User: What is the target?

Reply: It is a PIN domain-containing protein from Bacteroidales. The site spans helices and loops, with hydrophobic side chains and accessible backbone among charged residues. All structures and binding effects described here are computed, not measured.

User: Here is the target: MKVYLDTNILIDFVCKRVPFYEGAKRLFALGSIGQFDLVTSSLSIVNTIYIGRKYELPIVKQRIKSILSFVTVCDLQADVVIKSLDSDWKDYEDSVQSMTALKTFADCIVTRNKKDFRKSVIPVYTIDELMSLM

And the starting binder, a nanobody: EVKLVESGGGLVQPGGSLRLSCAASGRTSSIPVLGWYRQTPGKQRDLVAGINVADFTKYGDSVKGRFTISRDNTKNTVYLQMNSLKPEDTAVYYCAAKVVNRPGLEKIYYWGQGTQVTVSS

Predicted starting complex, target first:
């Protein structure tokens, strides 16, 4: 099962954002043992670092490095950006994430806010929903 | 339901080319991934190529650079252009539609009947 991670899931984990951290920690723990094939984009890493400036940035960077051993980072290339320009999504950045999920052949997207991804052509779950389907 | 109809298989010499076609019908708006798999006797079906609704493609390692998957958006038809064919490419080729069912995260595959490709031995 290949699972594309919305940027906010990364931020919740590496910045320890309460109350979302515990769910994210469990998801990454399952990814570390190979139960899920976790993927995200290089854009998500950059945005996580940007948000991480509000926290202990050296520790945030260390946590990012630790999950990269089992989370695949998809390069953000021109093909994704250009294809996303043809989308009618309200939030262009979320459309880029959806297009990246398609490029990686992800089976689903995991996010805190399913409404942000309502136009996705692949299934969208919260962490709790994903865990209840296991 | 999704129905898949394959065509284009046959016998070809090593180094030759074939083009396979797969017409998908039914509830095609729910098909995120279409592709080709192949099977030799006694082995599992192996991915050859896949294409999704955004026209991103993926290939099996042994066919990368030789095979090209494409889609006709107006006809829900998927093609596999097979160039530089080798005896190792001899197999039954199946068109497949991959659907992820929302409950249970199950991968559901719809399969065509298969078409034989034989590269002369």
């Amino acid at each position: 099962m290949k699972v594309y991670l919305d940027t906010n899931i990364l931020i919740d984990f590496v910045c320890k954002r309460v109350p979302f951290y515990e769910g994210a920690k469990r998801l990454f723990a399952l990814g570390s043992i190979g139960q899920f094939d976790l993927v995200t984009s290089s854009l998500s890493i950059v945005n996580t670092i940007y948000i991480g400036r509000k926290y202990e940035l050296p520790i945030v960077k260390q946590r990012i490095k630790s999950i990269l051993s089992f989370v695949t980072v998809c390069d953000l290339q021109a093909d994704v950006v250009i294809k996303s320009l043809d989308s009618d999504w309200k939030d262009y950045e979320d459309s880029v994430q959806s297009m990246t999920a398609l490029k990686t052949f992800a089976d689903c997207i995991v996010t805190r806010n399913k409404k942000d991804f309502r136009k996705s052509v692949i299934p969208v779950y919260t962490i709790d929903e994903l865990m209840s389907l296991m | 339901e999704v129905k898949l109809v394959e065509s284009g298989g046959g016998l070809v010499q090593p180094g030759g080319s074939l083009r396979l076609s797969c017409a998908a019908s039914g509830r095609t708006s729910s098909i995120p991934v279409l592709g080709w798999y192949r099977q030799t006797p006694g082995k599992q079906r192996d991915l050859v190529a896949g294409i999704n609704v955004a026209d991103f493609t993926k290939y099996g390692d042994s066919v990368k650079g030789r095979f090209t998957i494409s889609r006709d958006n107006t006809k829900n038809t998927v093609y596999l252009q097979m160039n530089s064919l080798k005896p190792e490419d001899t197999a039954v080729y199946y068109c497949a539609a991959k659907v992820v069912n929302r409950p249970g995260l199950e991968k559901i595959y719809y399969w065509g009947q298969g078409t034989q490709v034989t590269v002369s031995s």

With each chain numbered sequentially, how do they meet?

Reply: In the binder's CDR2 loop, Phe56 lies against target Val80, Lys83, Met99, Leu102, Lys103 and Phe105. Binder Val33, Asn52 and Lys58 also gather around target Phe105. In CDR3, Lys98 forms a salt bridge with target Asp107.

User: What happens with leucine in place of the binder's Ala54, tryptophan in place of Phe56 and tyrosine in place of Leu105?

Reply: They are expected to hurt badly, leaving no reliable pose. Originally, binder Ala54 and Phe56 both meet target Lys83 and Leu102, while binder Leu105 touches target Met1, Tyr125 and Leu133. Larger side chains may crowd these spots, but no swap can be singled out.

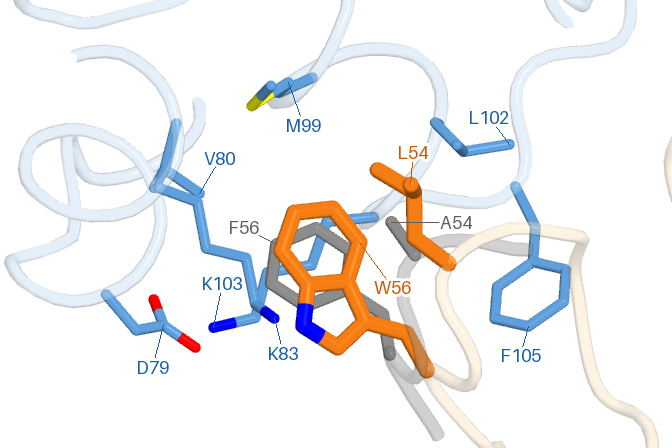
Tryptophan at 56 and leucine at 54 near target Lys83 and Leu102, with old side chains gray, new ones orange and target residues blue. Each close-up shows one of several predicted models, with close polar atoms joined by dashes; the text goes by what most predictions agree on, which may be fewer bonds.

User: And phenylalanine in place of Lys58, with leucine in place of Gly104?

Reply: This pair is predicted to be very harmful. Binder Lys58 rests on target Phe105, and Gly104 only grazes target Leu133. The new design cannot be placed with confidence, so its contacts offer no explanation.

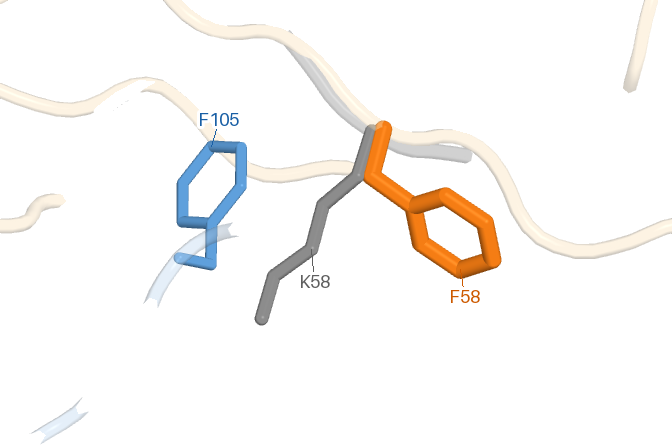
Phenylalanine at 58 beside target Phe105, overlaid on the earlier pose.

User: What about threonine in place of Val33 and arginine in place of Phe56?

Reply: These are expected to hurt greatly, and no clear pose emerges. Both original residues lean on target Phe105, so a hydroxyl and a positive charge probably suit this greasy patch poorly.

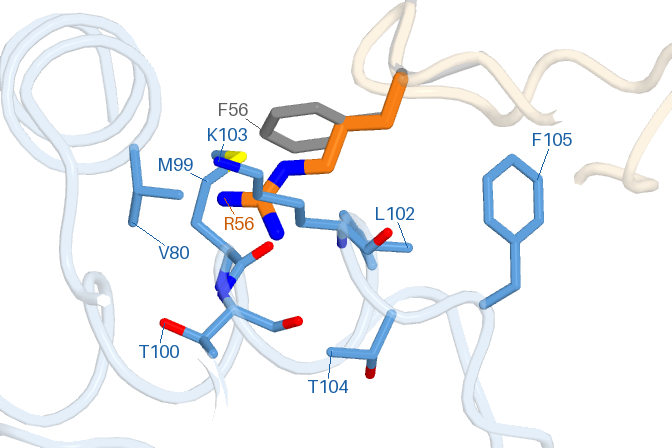
Arginine at 56 near target Met99, Lys103 and Phe105, overlaid on the earlier pose.

User: Tyrosine in place of both Lys58 and Lys107?

Reply: That is predicted to be severely harmful. Binder Lys58 contacts target Phe105, while Lys107 brushes target Met1 and Asp107. Lost charge or added bulk could matter, but where the tyrosines would sit is uncertain.

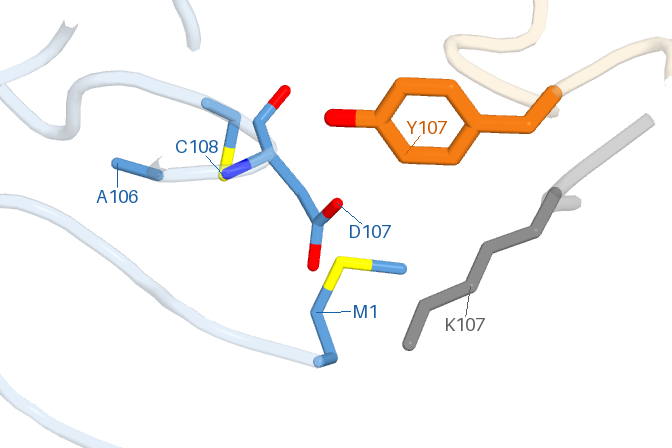
Tyrosine at 107 near target Met1 and Asp107, overlaid on the earlier pose.

User: How about valine in place of Ile51 and isoleucine in place of Lys58?

Reply: The swaps are expected to hurt a lot, with no dependable pose, so the start remains the running best. Binder Ile51 hardly reaches target Phe105, whereas Lys58 lies against it. That casts suspicion on losing the lysine, though it never changes alone.

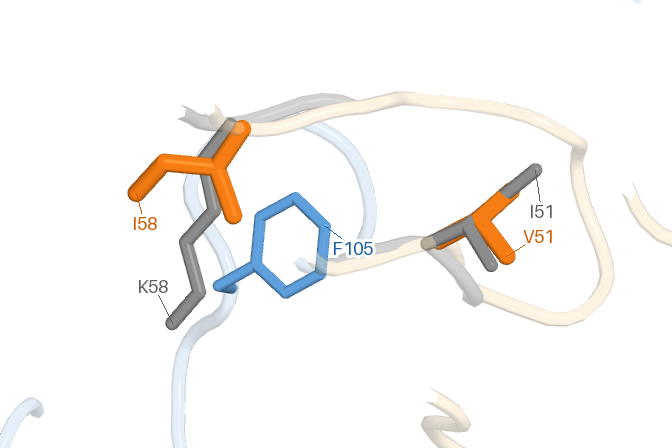
Isoleucine at 58 and valine at 51 with target Phe105.

User: What of tyrosine in place of Pro32 and proline in place of Asn101?

Reply: They are expected to help, and this design becomes the running best. In CDR1, Pro32 has no lasting contact, but the longer tyrosine reaches target Ile122 and Pro123. In CDR3, Asn101 only skims target Tyr125, while proline settles on target Pro123. The added nonpolar contact plausibly outweighs binder Val100 leaving target Asp107.

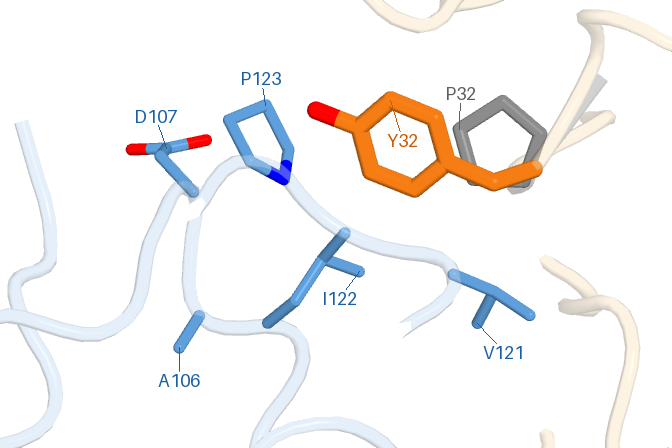
Tyrosine at 32 near target Ile122 and Pro123.

User: Glutamate in place of Phe56, with isoleucine in place of Val100?

Reply: The combination is predicted to be harmful. Glutamate gains a salt bridge to target Lys103 but gives up the ring's contact with target Lys83 and Met99, and binder Ala54 loses its backbone hydrogen bond to that Lys83. Isoleucine reaches target Pro123 where valine only grazes Val121, apparently too little compensation.

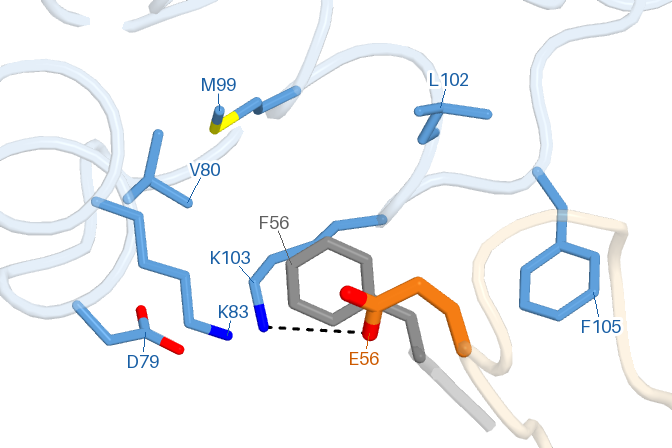
Glutamate at 56 among target Lys83, Met99 and Lys103.

User: And isoleucine in place of Val33, with serine in place of Phe56?

Reply: Together they are expected to hurt severely, and the pose is unresolved. Serine is probably too small to cover the ring's patch from target Val80 to Phe105, though isoleucine could also crowd valine's spot on that Phe105.

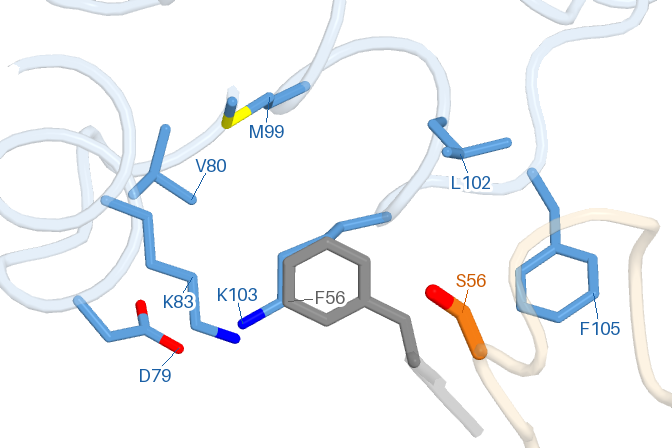
Serine at 56 with target Val80, Met99 and Phe105.

User: What does phenylalanine do in place of both Ile51 and Pro101?

Reply: It is predicted to be helpful, and both swaps carry forward. Binder residue 101 moves from target Pro123 to Leu133, a good partner for a nonpolar ring, while residue 51 loses its faint touch on target Phe105. Binder Tyr32 trades target Pro123 for Leu102, Phe105 and a hydrogen bond to the Ala106 backbone, so some benefit may be indirect.

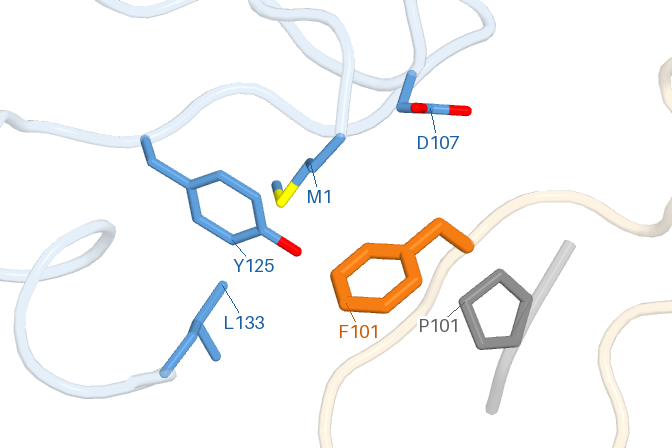
Phenylalanine at 101 near target Tyr125 and Leu133, with the old binder overlaid on the new pose.

User: Isoleucine in place of Tyr32 and proline in place of Phe101?

Reply: These are expected to hurt sharply. Isoleucine merely brushes target Val121 and Ile122, losing tyrosine's packing and its hydrogen bond to target Ala106. Proline returns to target Pro123, giving up Leu133. Either loss could contribute.

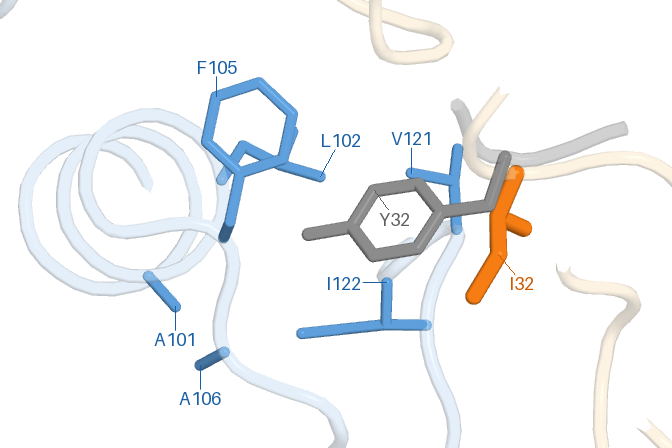
Isoleucine at 32 near target Phe105, Ala106 and Ile122.

User: What if isoleucine in place of Tyr32 comes with tyrosine in place of Asn52?

Reply: That is predicted to be highly harmful, with no trustworthy pose. Binder Tyr32 and Asn52 hydrogen-bond to the target backbone at Ala106 and Leu102 respectively, so changing both may remove the anchors around target Phe105.

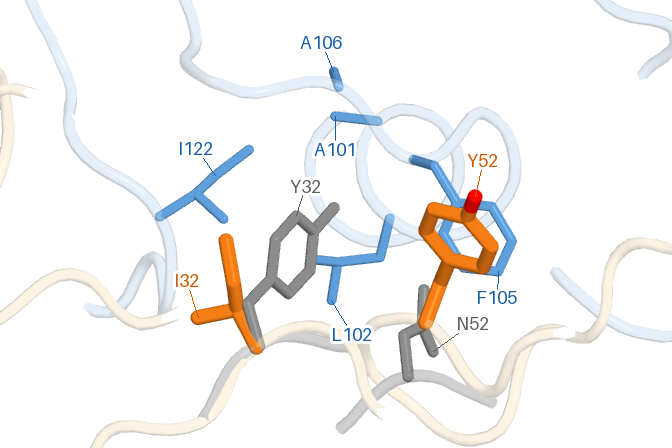
Isoleucine at 32 and tyrosine at 52 near target Leu102 and Phe105, overlaid on the earlier pose.

User: Tyrosine in place of Phe56 and serine in place of Pro103?

Reply: The pair is expected to hurt greatly. Tyrosine hydrogen-bonds to target Asp79 but loses Val80 and Leu102, suggesting that its hydroxyl displaces the ring. Serine drops proline's light touch on target Tyr125. Binder Tyr32 also leaves target Phe105, and binder Phe101 leaves target Leu133.

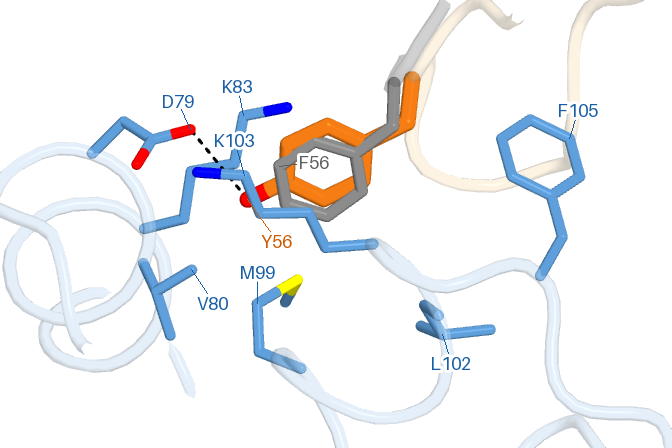
Tyrosine at 56 near target Asp79, Val80 and Leu102.

User: How about valine in place of Tyr32, tryptophan in place of Gly50 and isoleucine in place of Val100?

Reply: This set is predicted to be very harmful, and the binder has no settled placement. Valine cannot make tyrosine's hydrogen bond to target Ala106, and tryptophan may not fit where glycine skirts target Phe105. The effect at binder Val100, which rests on target Pro123, cannot be separated out.

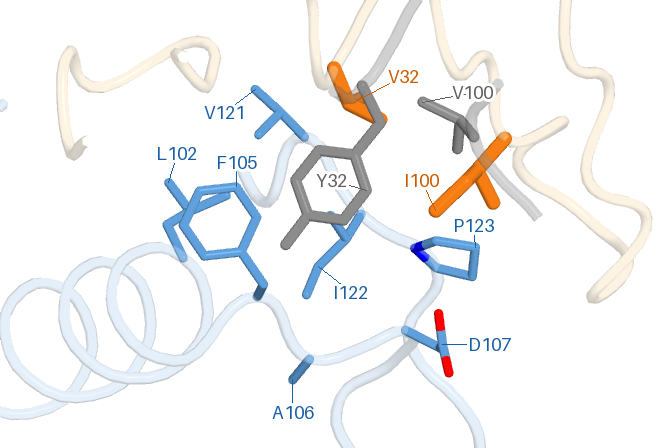
Valine at 32 and isoleucine at 100 with target Ala106 and Pro123.

User: And isoleucine in place of Phe51, glycine in place of Pro103 and serine in place of Gly104?

Reply: These are expected to help, giving a new running best. Where proline barely meets target Tyr125, glycine makes a backbone hydrogen bond to it, perhaps thanks to its flexibility or free amide. Serine and isoleucine add only glancing contacts. Binder Arg102 gains target Pro123 and a hydrogen bond to the target's Ser120 backbone, and binder Leu105 gains target Met1, although Phe101 leaves target Leu133.

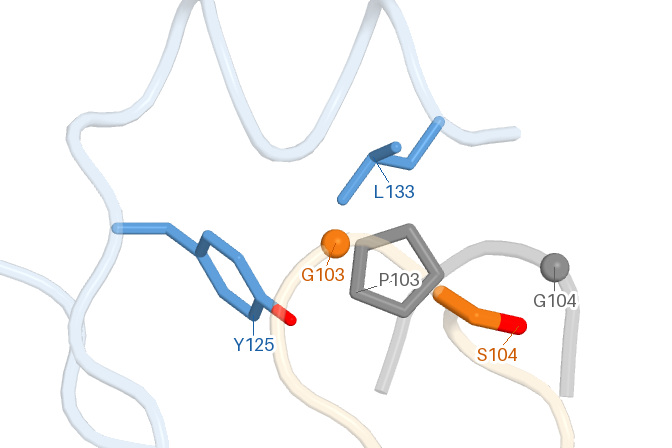
Glycine at 103 and serine at 104 beside target Tyr125 and Leu133.

User: Isoleucine in place of Tyr32, with tryptophan in place of Arg102?

Reply: They are predicted to be neutral overall, so the running best stays. Isoleucine again forfeits tyrosine's packing and hydrogen bond. Tryptophan loses arginine's bond to target Ser120 but spreads over Ile122, Pro123 and Val124, and binder Lys107 gains a salt bridge with target Asp107. These gains may offset the losses.

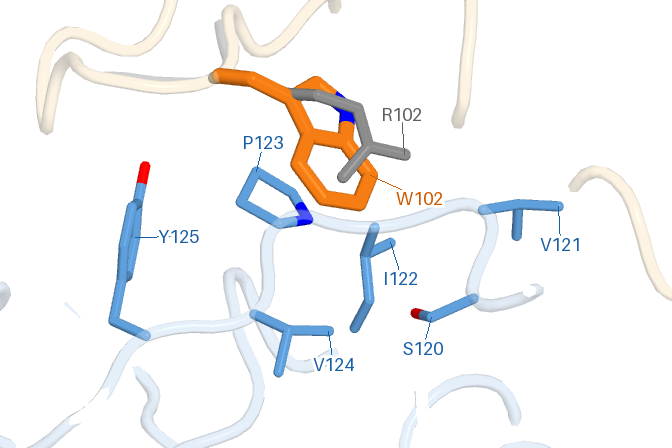
Tryptophan at 102 near target Ile122, Pro123 and Val124.

User: What about glutamate in place of Phe56 and glutamine in place of Lys98?

Reply: The swaps are expected to hurt. Glutamate pairs with target Lys103 but abandons Val80, Lys83, Met99 and Leu102. Glutamine turns the salt bridge with target Asp107 into a hydrogen bond, and a new bridge there from binder Lys107 seems insufficient to restore the balance.

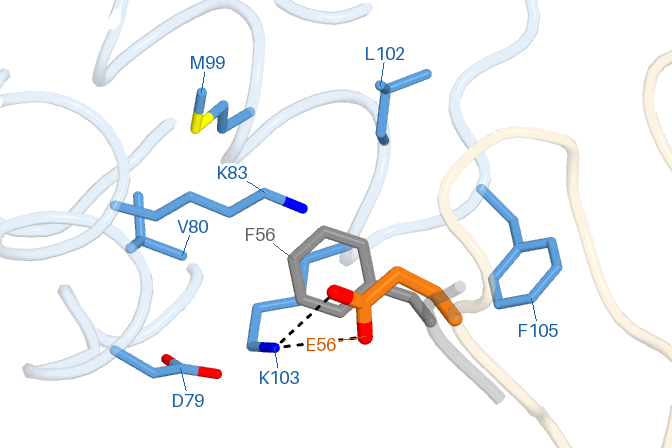
Glutamate at 56 with target Val80, Leu102 and Lys103.

User: Isoleucine in place of Val53 and histidine in place of Arg102?

Reply: This pair is predicted to be harmless but no better, and is not kept. Isoleucine touches target Val121 just as valine does. Histidine keeps target Pro123, adds Tyr125 and bonds to the backbone of Val124 instead of Ser120, apparently an even trade.

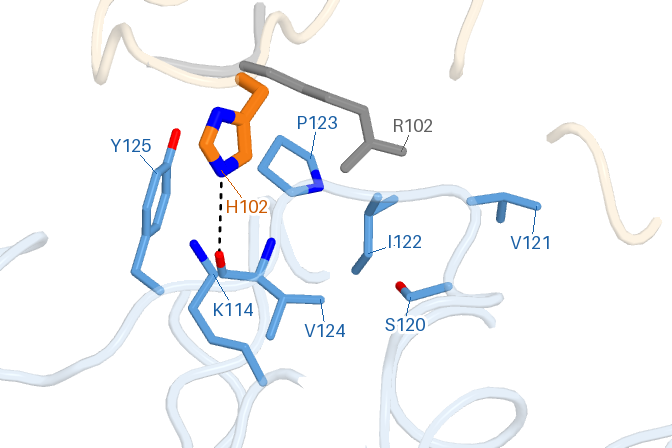
Histidine at 102 near target Pro123, Val124 and Tyr125.

User: And leucine in place of Arg102, with phenylalanine in place of Leu105?

Reply: These are expected to hurt. The new leucine keeps target Pro123 but cannot make arginine's hydrogen bond to target Ser120. The phenylalanine retains target Met1 and Leu133 while losing Leu130 and Met134, so a flat ring may fit less well there.

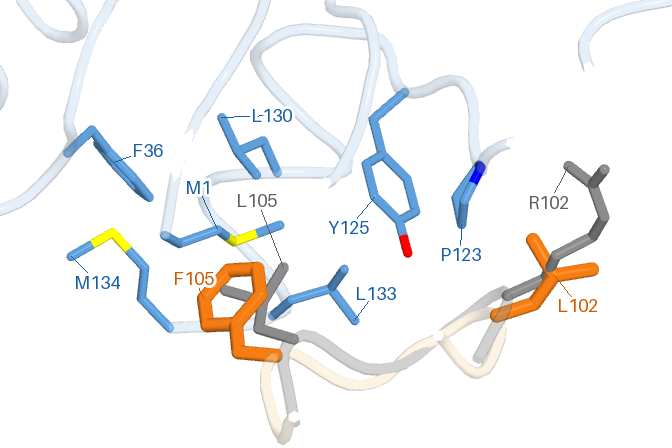
Binder phenylalanine at 105 and leucine at 102 with target Met1, Pro123 and Leu133.

User: Which design is best overall?

Reply: The one with tyrosine in place of Pro32, phenylalanine in place of Asn101, glycine in place of Pro103 and serine in place of Gly104. Together these are expected to help greatly relative to the start, and the interface is modelled with confidence.

Its sequence is: EVKLVESGGGLVQPGGSLRLSCAASGRTSSIYVLGWYRQTPGKQRDLVAGINVADFTKYGDSVKGRFTISRDNTKNTVYLQMNSLKPEDTAVYYCAAKVVFRGSLEKIYYWGQGTQVTVSS

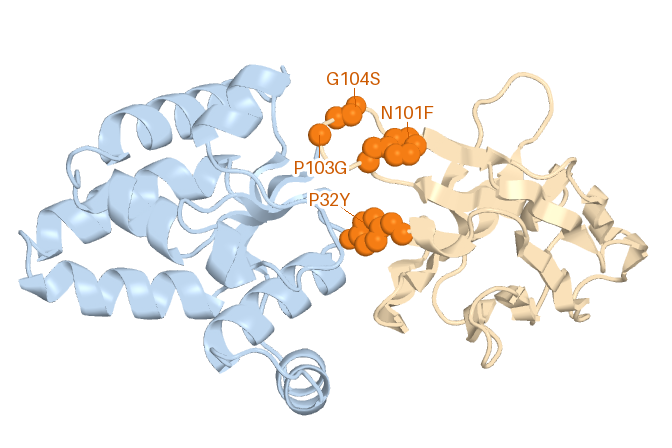
The whole final complex, target pale blue and binder pale orange, with side chains that differ from the start as orange spheres.

User: So what does this target want from a binder?

Reply: The predictions favor phenylalanine at binder position 56 against the helical patch around target Met99 and Leu102, with binder Val33, Asn52 and Lys58 surrounding target Phe105. Tyrosine at 32 adds packing and a hydrogen bond to the target backbone, though isoleucine is tolerated alongside tryptophan at 102.

In CDR3, they favor lysine at 98 opposite target Asp107, glycine at 103 beside target Tyr125 and leucine at 105 against target Leu130, Leu133 and Met134. Position 102 accepts arginine, histidine or tryptophan, each covering target Pro123 while adding a hydrogen bond or broader packing.

They disfavor replacing binder Phe56 or Lys58, and especially trading the ring's hydrophobic coverage for a salt bridge or hydrogen bond. Since the swaps always come in groups, these preferences for single positions remain inferences.